# Fitting a nanobody to a helical patch on an EthD domain protein

This site posed a problem of mixed chemistry. Its helices presented acidic and polar side chains, which are costly to bury without partners, beside nonpolar ones that benefit from being covered. The target was a bacterial EthD domain-containing protein, and the binder was a nanobody. Nothing was measured: all structures and effects on binding were predictions of a model.

Target sequence: MIKLSVLYPNGDGITFDHDYYVQTHMPLVQDRLGDALKGVGVDRGVGGVGPGEPPAFVAAGHLMFDSVEDFQTSFGPHAAEIQGDVPNFTNATPTVVVNEVLV

Starting nanobody: EVQLVESGGGLVQPGGSLTLSCAASGFTFRFYIMAWYRQAPGKKRELVAAILLLDITKYMDSVKGRFTISRDNAKNSVYLQMNSLRAEDTAVYYCARIIDRDYDADSWGQGTLVTVSS

Residues are numbered sequentially along each chain, not by an antibody scheme. Initially, the binder's CDR1 loop laid Phe31, Tyr32 and Ile33 along the target between Glu69 and Gln83. In CDR2, Leu53 met target Val68, Phe71 and Gln72. Binder Leu52, Lys58 and Tyr103 surrounded target Glu69, while Arg101 in CDR3 paired with target Asp70.

## Round 1: R101K

R101K was computed to be favorable and became the current lead. Lysine preserved this CDR3 position's salt bridge to target Asp70, and binder Thr28 gained contact with target Ala79. The smaller charged group may have fitted more easily, though the contacts did not establish why.

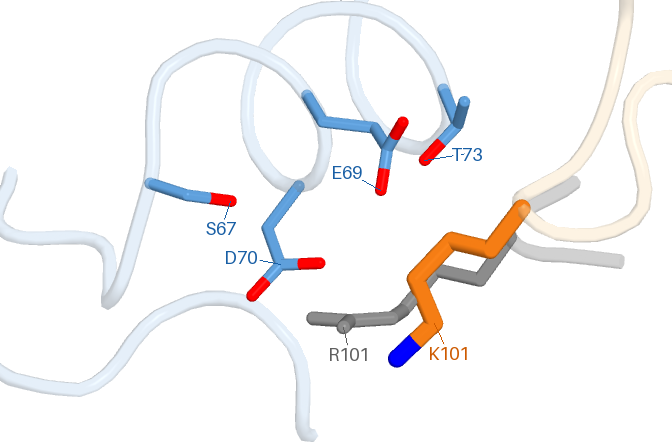
R101K near target Ser67, Glu69, Asp70 and Thr73, with the old side chain gray, the new one orange and target residues blue. Throughout, dashed lines are the polar contacts of just the one model drawn; a bond that most other predictions lack is treated as absent in the text.

## Round 2: D100R

D100R left the score essentially unchanged and was not kept. Either side chain at this CDR3 position only grazed target Thr73, which probably explained why reversing the charge mattered so little. Elsewhere, packing increased at target Val68 and decreased at Ala79.

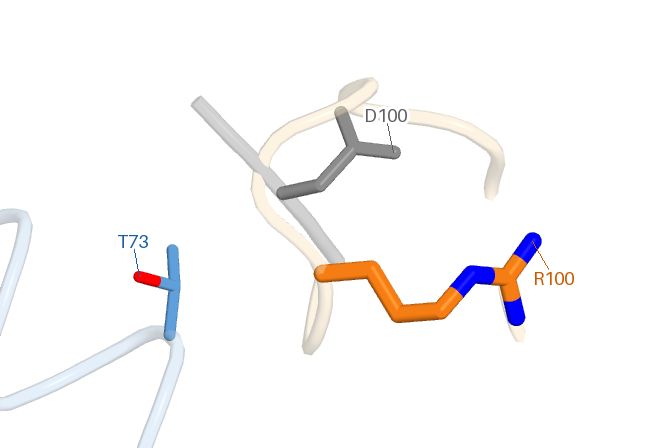
D100R beside target Thr73.

## Round 3: Y103N

Y103N was expected to hurt greatly. In the current lead, this CDR3 tyrosine both lay against target Glu69 and hydrogen-bonded to it. The variant could not be placed reliably. Asparagine can also form hydrogen bonds, but it presumably lacked the reach and broad surface of the ring.

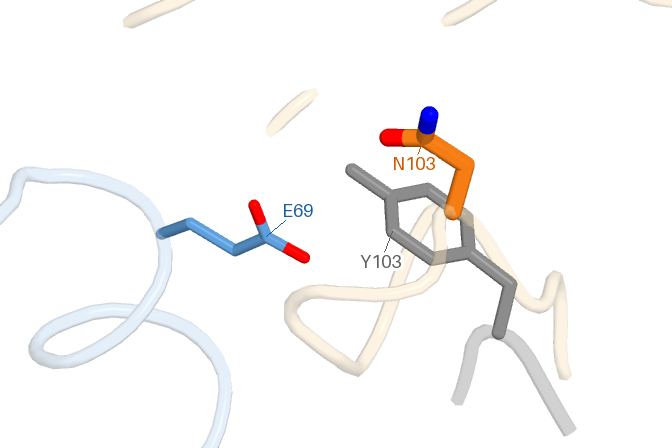
Y103N beside target Glu69.

## Round 4: D100Y/K101N

The D100Y/K101N variant was far inferior by the score. In CDR3, Tyr100 reached target Pro77 and Asn101 met Thr73, but the salt bridge to Asp70 disappeared, as did binder Tyr32's hydrogen bond to the target Gly76 backbone. Losing the charge was a plausible cause, although the mutations were not separated.

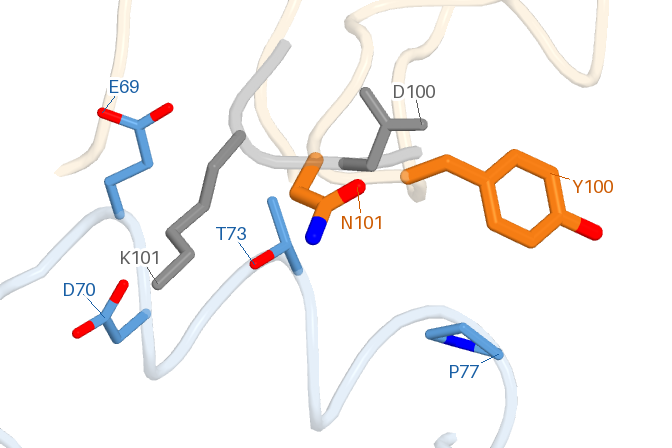
D100Y/K101N with target Glu69, Asp70, Thr73 and Pro77.

## Round 5: L52V

L52V was computed to be strongly unfavorable. Valine kept this CDR2 position's contact with target Glu69 and added Val68, yet binder Ile56 lost its packing against Val68, and Tyr103 its packing against Glu69. A shorter side chain, branched nearer the backbone, may have disturbed its neighbors.

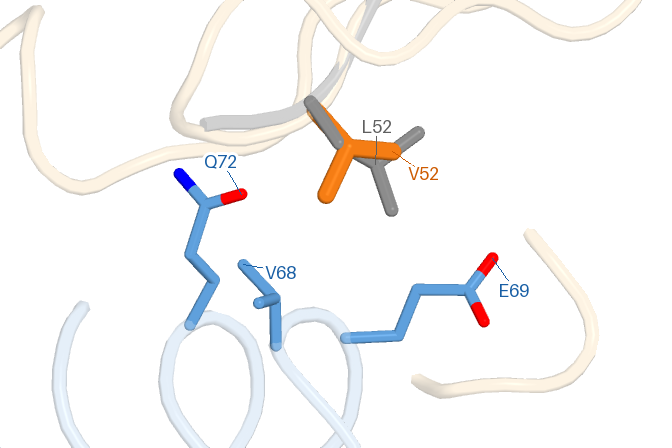
L52V among target Val68, Glu69 and Gln72.

## Round 6: R30N/L53Q

R30N/L53Q was expected to give a much weaker binder. Arg30 in CDR1 had hardly reached the target, whereas Leu53 in CDR2 had rested on target Phe71 and Gln72. No dependable arrangement emerged for the variant. A polar amide might suit Leu53's surroundings poorly, but neither mutation could be blamed alone.

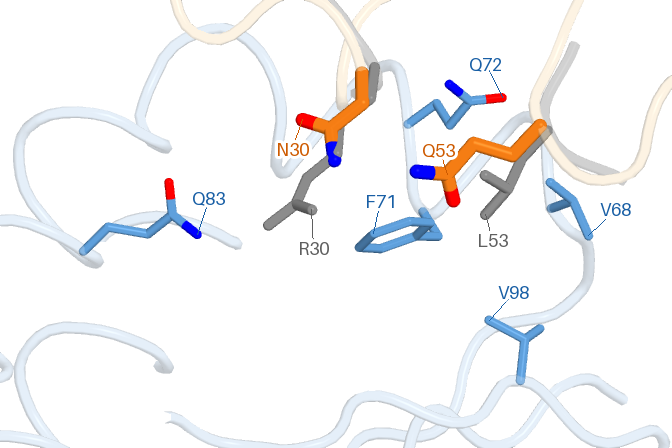
R30N/L53Q with target Val68, Phe71, Gln72, Gln83 and Val98.

## Round 7: K58R

By the score, K58R was inferior to the current lead. Both residues formed a salt bridge from CDR2 to target Glu69, so the contacts left the difference unexplained. Arginine's broad guanidinium group may have been harder to accommodate around an already crowded glutamate.

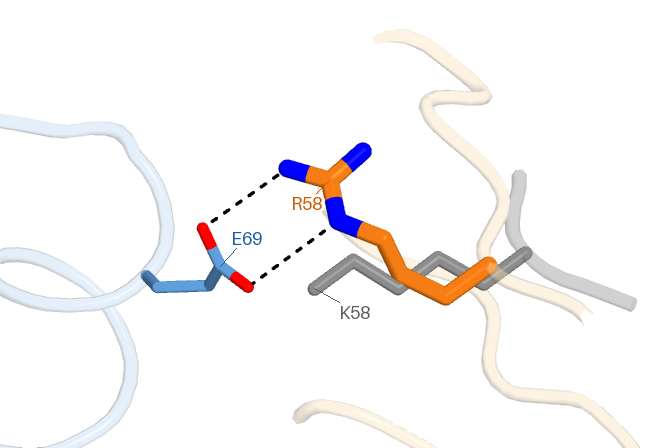
K58R beside target Glu69.

## Round 8: I33L

I33L was expected to hurt considerably. Isoleucine in CDR1 had fitted against target Glu69 and Gln72, while leucine only brushed them. Binder Phe31 and Leu53 also lost packing, and Lys101 lost its bridge to target Asp70. Since these side chains are isomers, the result pointed to shape as the requirement.

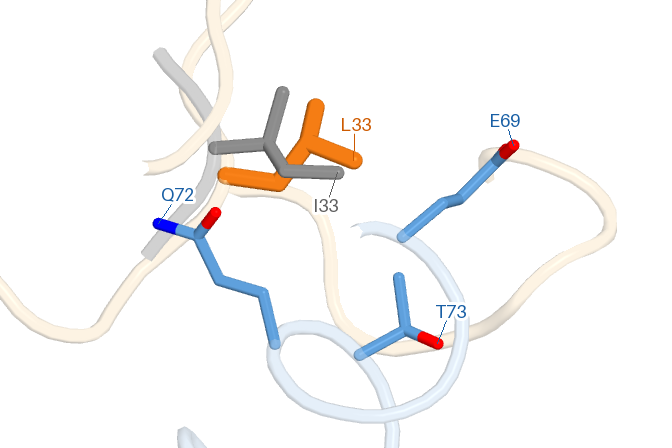
I33L near target Glu69, Gln72 and Thr73.

## Round 9: I33Y

I33Y was computed to be highly unfavorable. Isoleucine's fit against target Glu69 and Gln72 gave way to a complex too uncertain to interpret. A large, rigid ring probably needed more room than this CDR1 position offered.

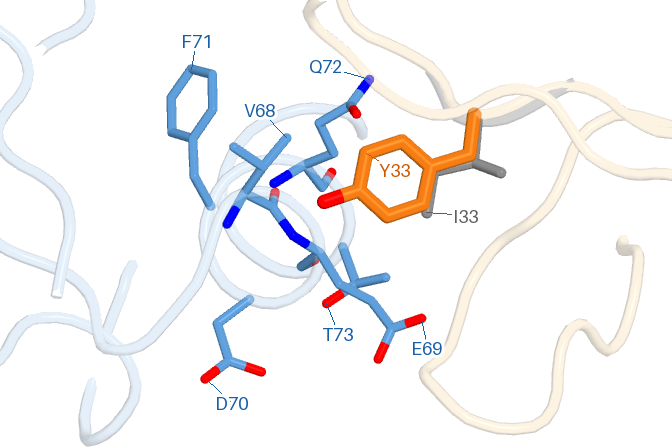
I33Y laid onto the earlier design's pose, with target residues Val68 through Thr73.

## Round 10: K101A

With K101A, the nanobody was expected to be a far weaker binder. Alanine could not supply the CDR3 lysine's salt bridge to target Asp70, and the variant had no reliable placement. Together with round 4, this suggested that a long, positively charged side chain mattered here.

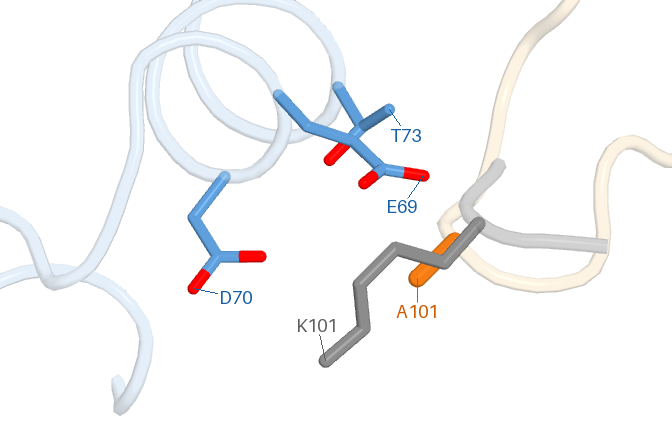
K101A near target Glu69, Asp70 and Thr73.

## Round 11: I33H

I33H was greatly inferior by the score. The model could not settle on a complex, leaving the histidine's contacts unknown. A flat, polar ring was presumably another poor match for the space isoleucine filled against target Glu69 and Gln72.

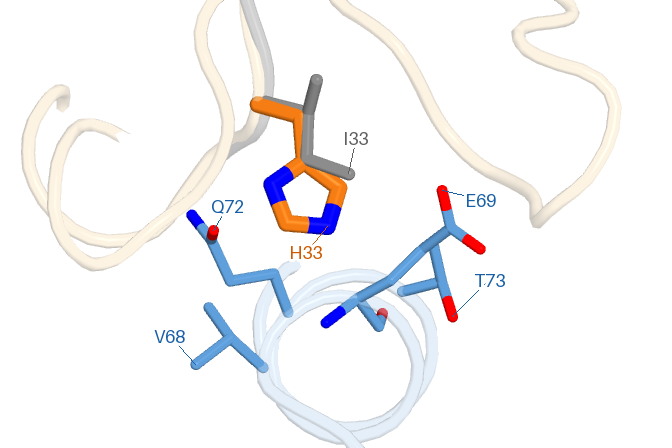
I33H laid onto the earlier design's pose, with target Val68, Glu69, Gln72 and Thr73.

## Round 12: L52F/K58Q

L52F/K58Q was expected to hurt severely. Both CDR2 residues had engaged target Glu69, Leu52 through packing and Lys58 through a salt bridge. The variant's position on the target was uncertain. Added bulk, lost charge or both could have been responsible.

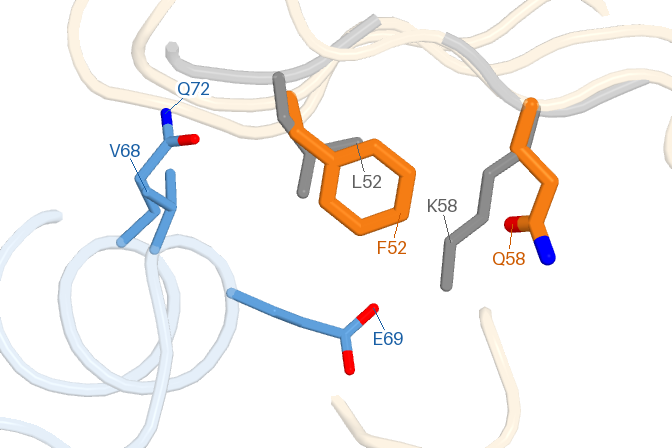
L52F/K58Q laid onto the earlier design's pose, with target Val68, Glu69 and Gln72.

## Round 13: I99V

I99V was computed to be about neutral, so the current lead stayed. Both side chains only skimmed target Thr73 from CDR3, and trimming one carbon apparently removed little that the interface used.

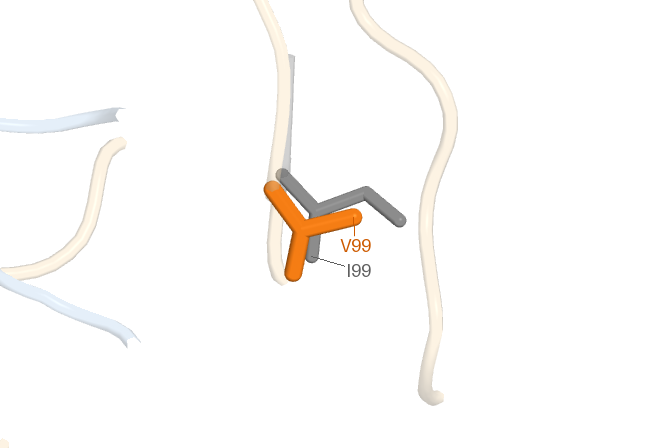
I99V, with no target residue close enough to be drawn.

## Round 14: L52I

A weaker binder was expected from L52I. Like valine earlier, isoleucine touched target Val68 as well as Glu69, while binder Ile56 lost Val68. Binder Leu53 and Leu54 gained contact there, but Thr28 left target Ala79. Both replacements branch at the beta carbon, suggesting that leucine's more distant branch fitted better.

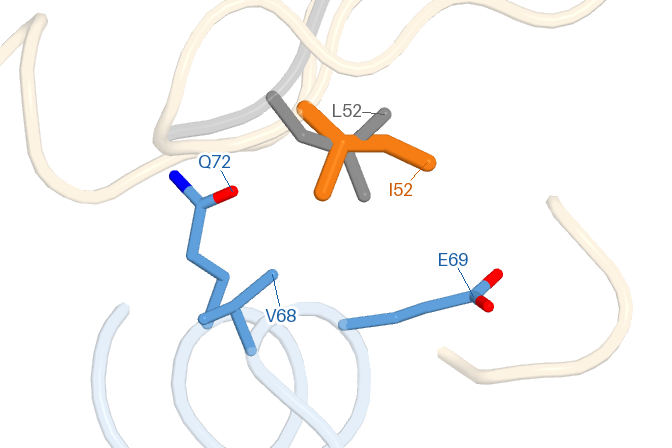
L52I among target Val68, Glu69 and Gln72.

## Round 15: Y32F/L53M

Y32F/L53M was expected to help, and both mutations joined R101K in the current lead. In CDR1, Phe32 kept tyrosine's packing against target Gly76 and Pro77. The hydrogen bond to the Gly76 backbone was lost, and a backbone hydrogen bond with target Gln72 appeared. In CDR2, Met53 retained leucine's interactions with target Phe71 and Gln72 and also reached Val68. Binder Thr28 traded contact with target Ala79 for a hydrogen bond to Gln83.

Flexible, nonpolar methionine may have followed the surface better while phenylalanine preserved the aromatic cover, but the gain could be assigned only to the pair.

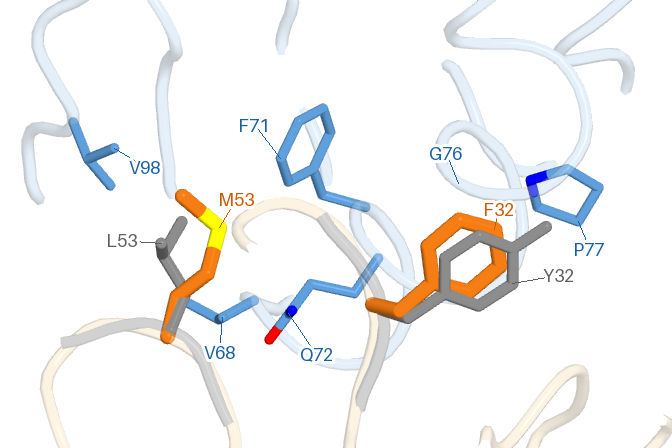
Y32F/L53M with target Val68, Phe71, Gln72, Gly76, Pro77 and Val98.

## Round 16: R30G

R30G was far superior by the score and was carried forward. The CDR1 arginine had only grazed target Gln72 and Gln83, and glycine scarcely met Gln72. The larger changes lay elsewhere: binder Phe31 exchanged target Phe71 for Val96, Phe32 exchanged Pro77 for Ala79, and Leu54 replaced Ile56 against target Val68. Glycine permits backbone angles that other residues disfavor, so it may have let the loop settle its rings more comfortably.

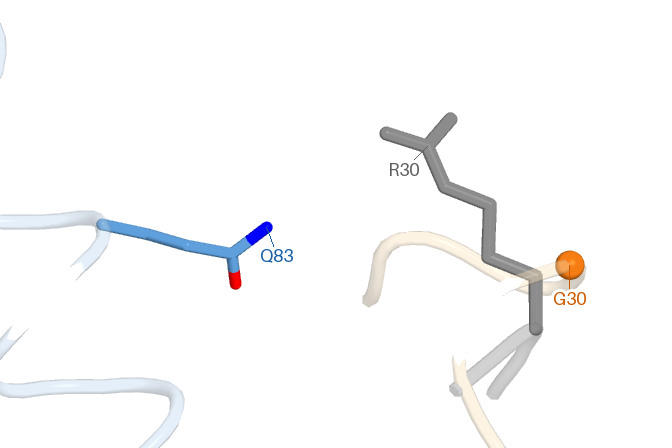
R30G near target Gln83.

## Round 17: I99N

I99N was computed to be unfavorable and was dropped. In the current lead, Ile99 of CDR3 now rested against target Gly76, and asparagine did too. The contacts thus offered no explanation, although partly burying an amide without a partner could carry a cost that isoleucine and valine avoid.

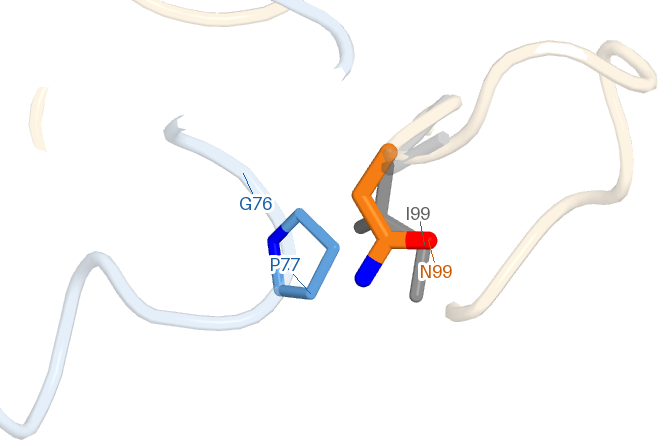
I99N beside target Gly76 and Pro77.

## The resulting design

The best design came from round 16 and carried R30G/Y32F/L53M/R101K. It was expected to be a much stronger binder than the start, and its interface was predicted with confidence.

Final nanobody: EVQLVESGGGLVQPGGSLTLSCAASGFTFGFFIMAWYRQAPGKKRELVAAILMLDITKYMDSVKGRFTISRDNAKNSVYLQMNSLRAEDTAVYYCARIIDKDYDADSWGQGTLVTVSS

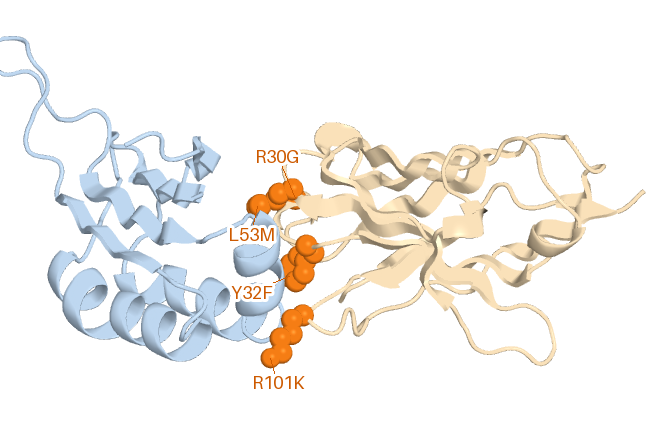
The whole final complex, with the target pale blue, the binder pale orange and side chains that differ from the start as orange spheres.

## What this target wants from a binder

Around target Glu69, the predictions favored binder Leu52 for packing, Lys58 for charge and Tyr103 for both packing and a hydrogen bond. They also favored Ile33, which ended against target Gln72, over every replacement tried. Lysine was preferred at binder position 101, although its earlier bridge to target Asp70 was not among the final contacts.

Elsewhere, the predictions favored nonpolar cover. Binder Phe31 lay against target Phe75, Gln83 and Val96, and Phe32 against Gly76 and Ala79. Binder Met53 covered target Val68 and Phe71, and Leu54 covered Val68 and Val98. Backbone hydrogen bonds tied binder positions 31, 32 and 53 to target Gln72. Glycine was strongly preferred to arginine at binder position 30, possibly for loop freedom, and an aliphatic residue suited position 99.

The predictions argued against rings or altered branching at binder position 33, beta branching at 52, arginine at 58, loss of charge at 101 and asparagine at 99 or 103. Near the target's acidic residues, matching charge or hydrophobicity alone appeared insufficient, and side-chain shape had to fit as well.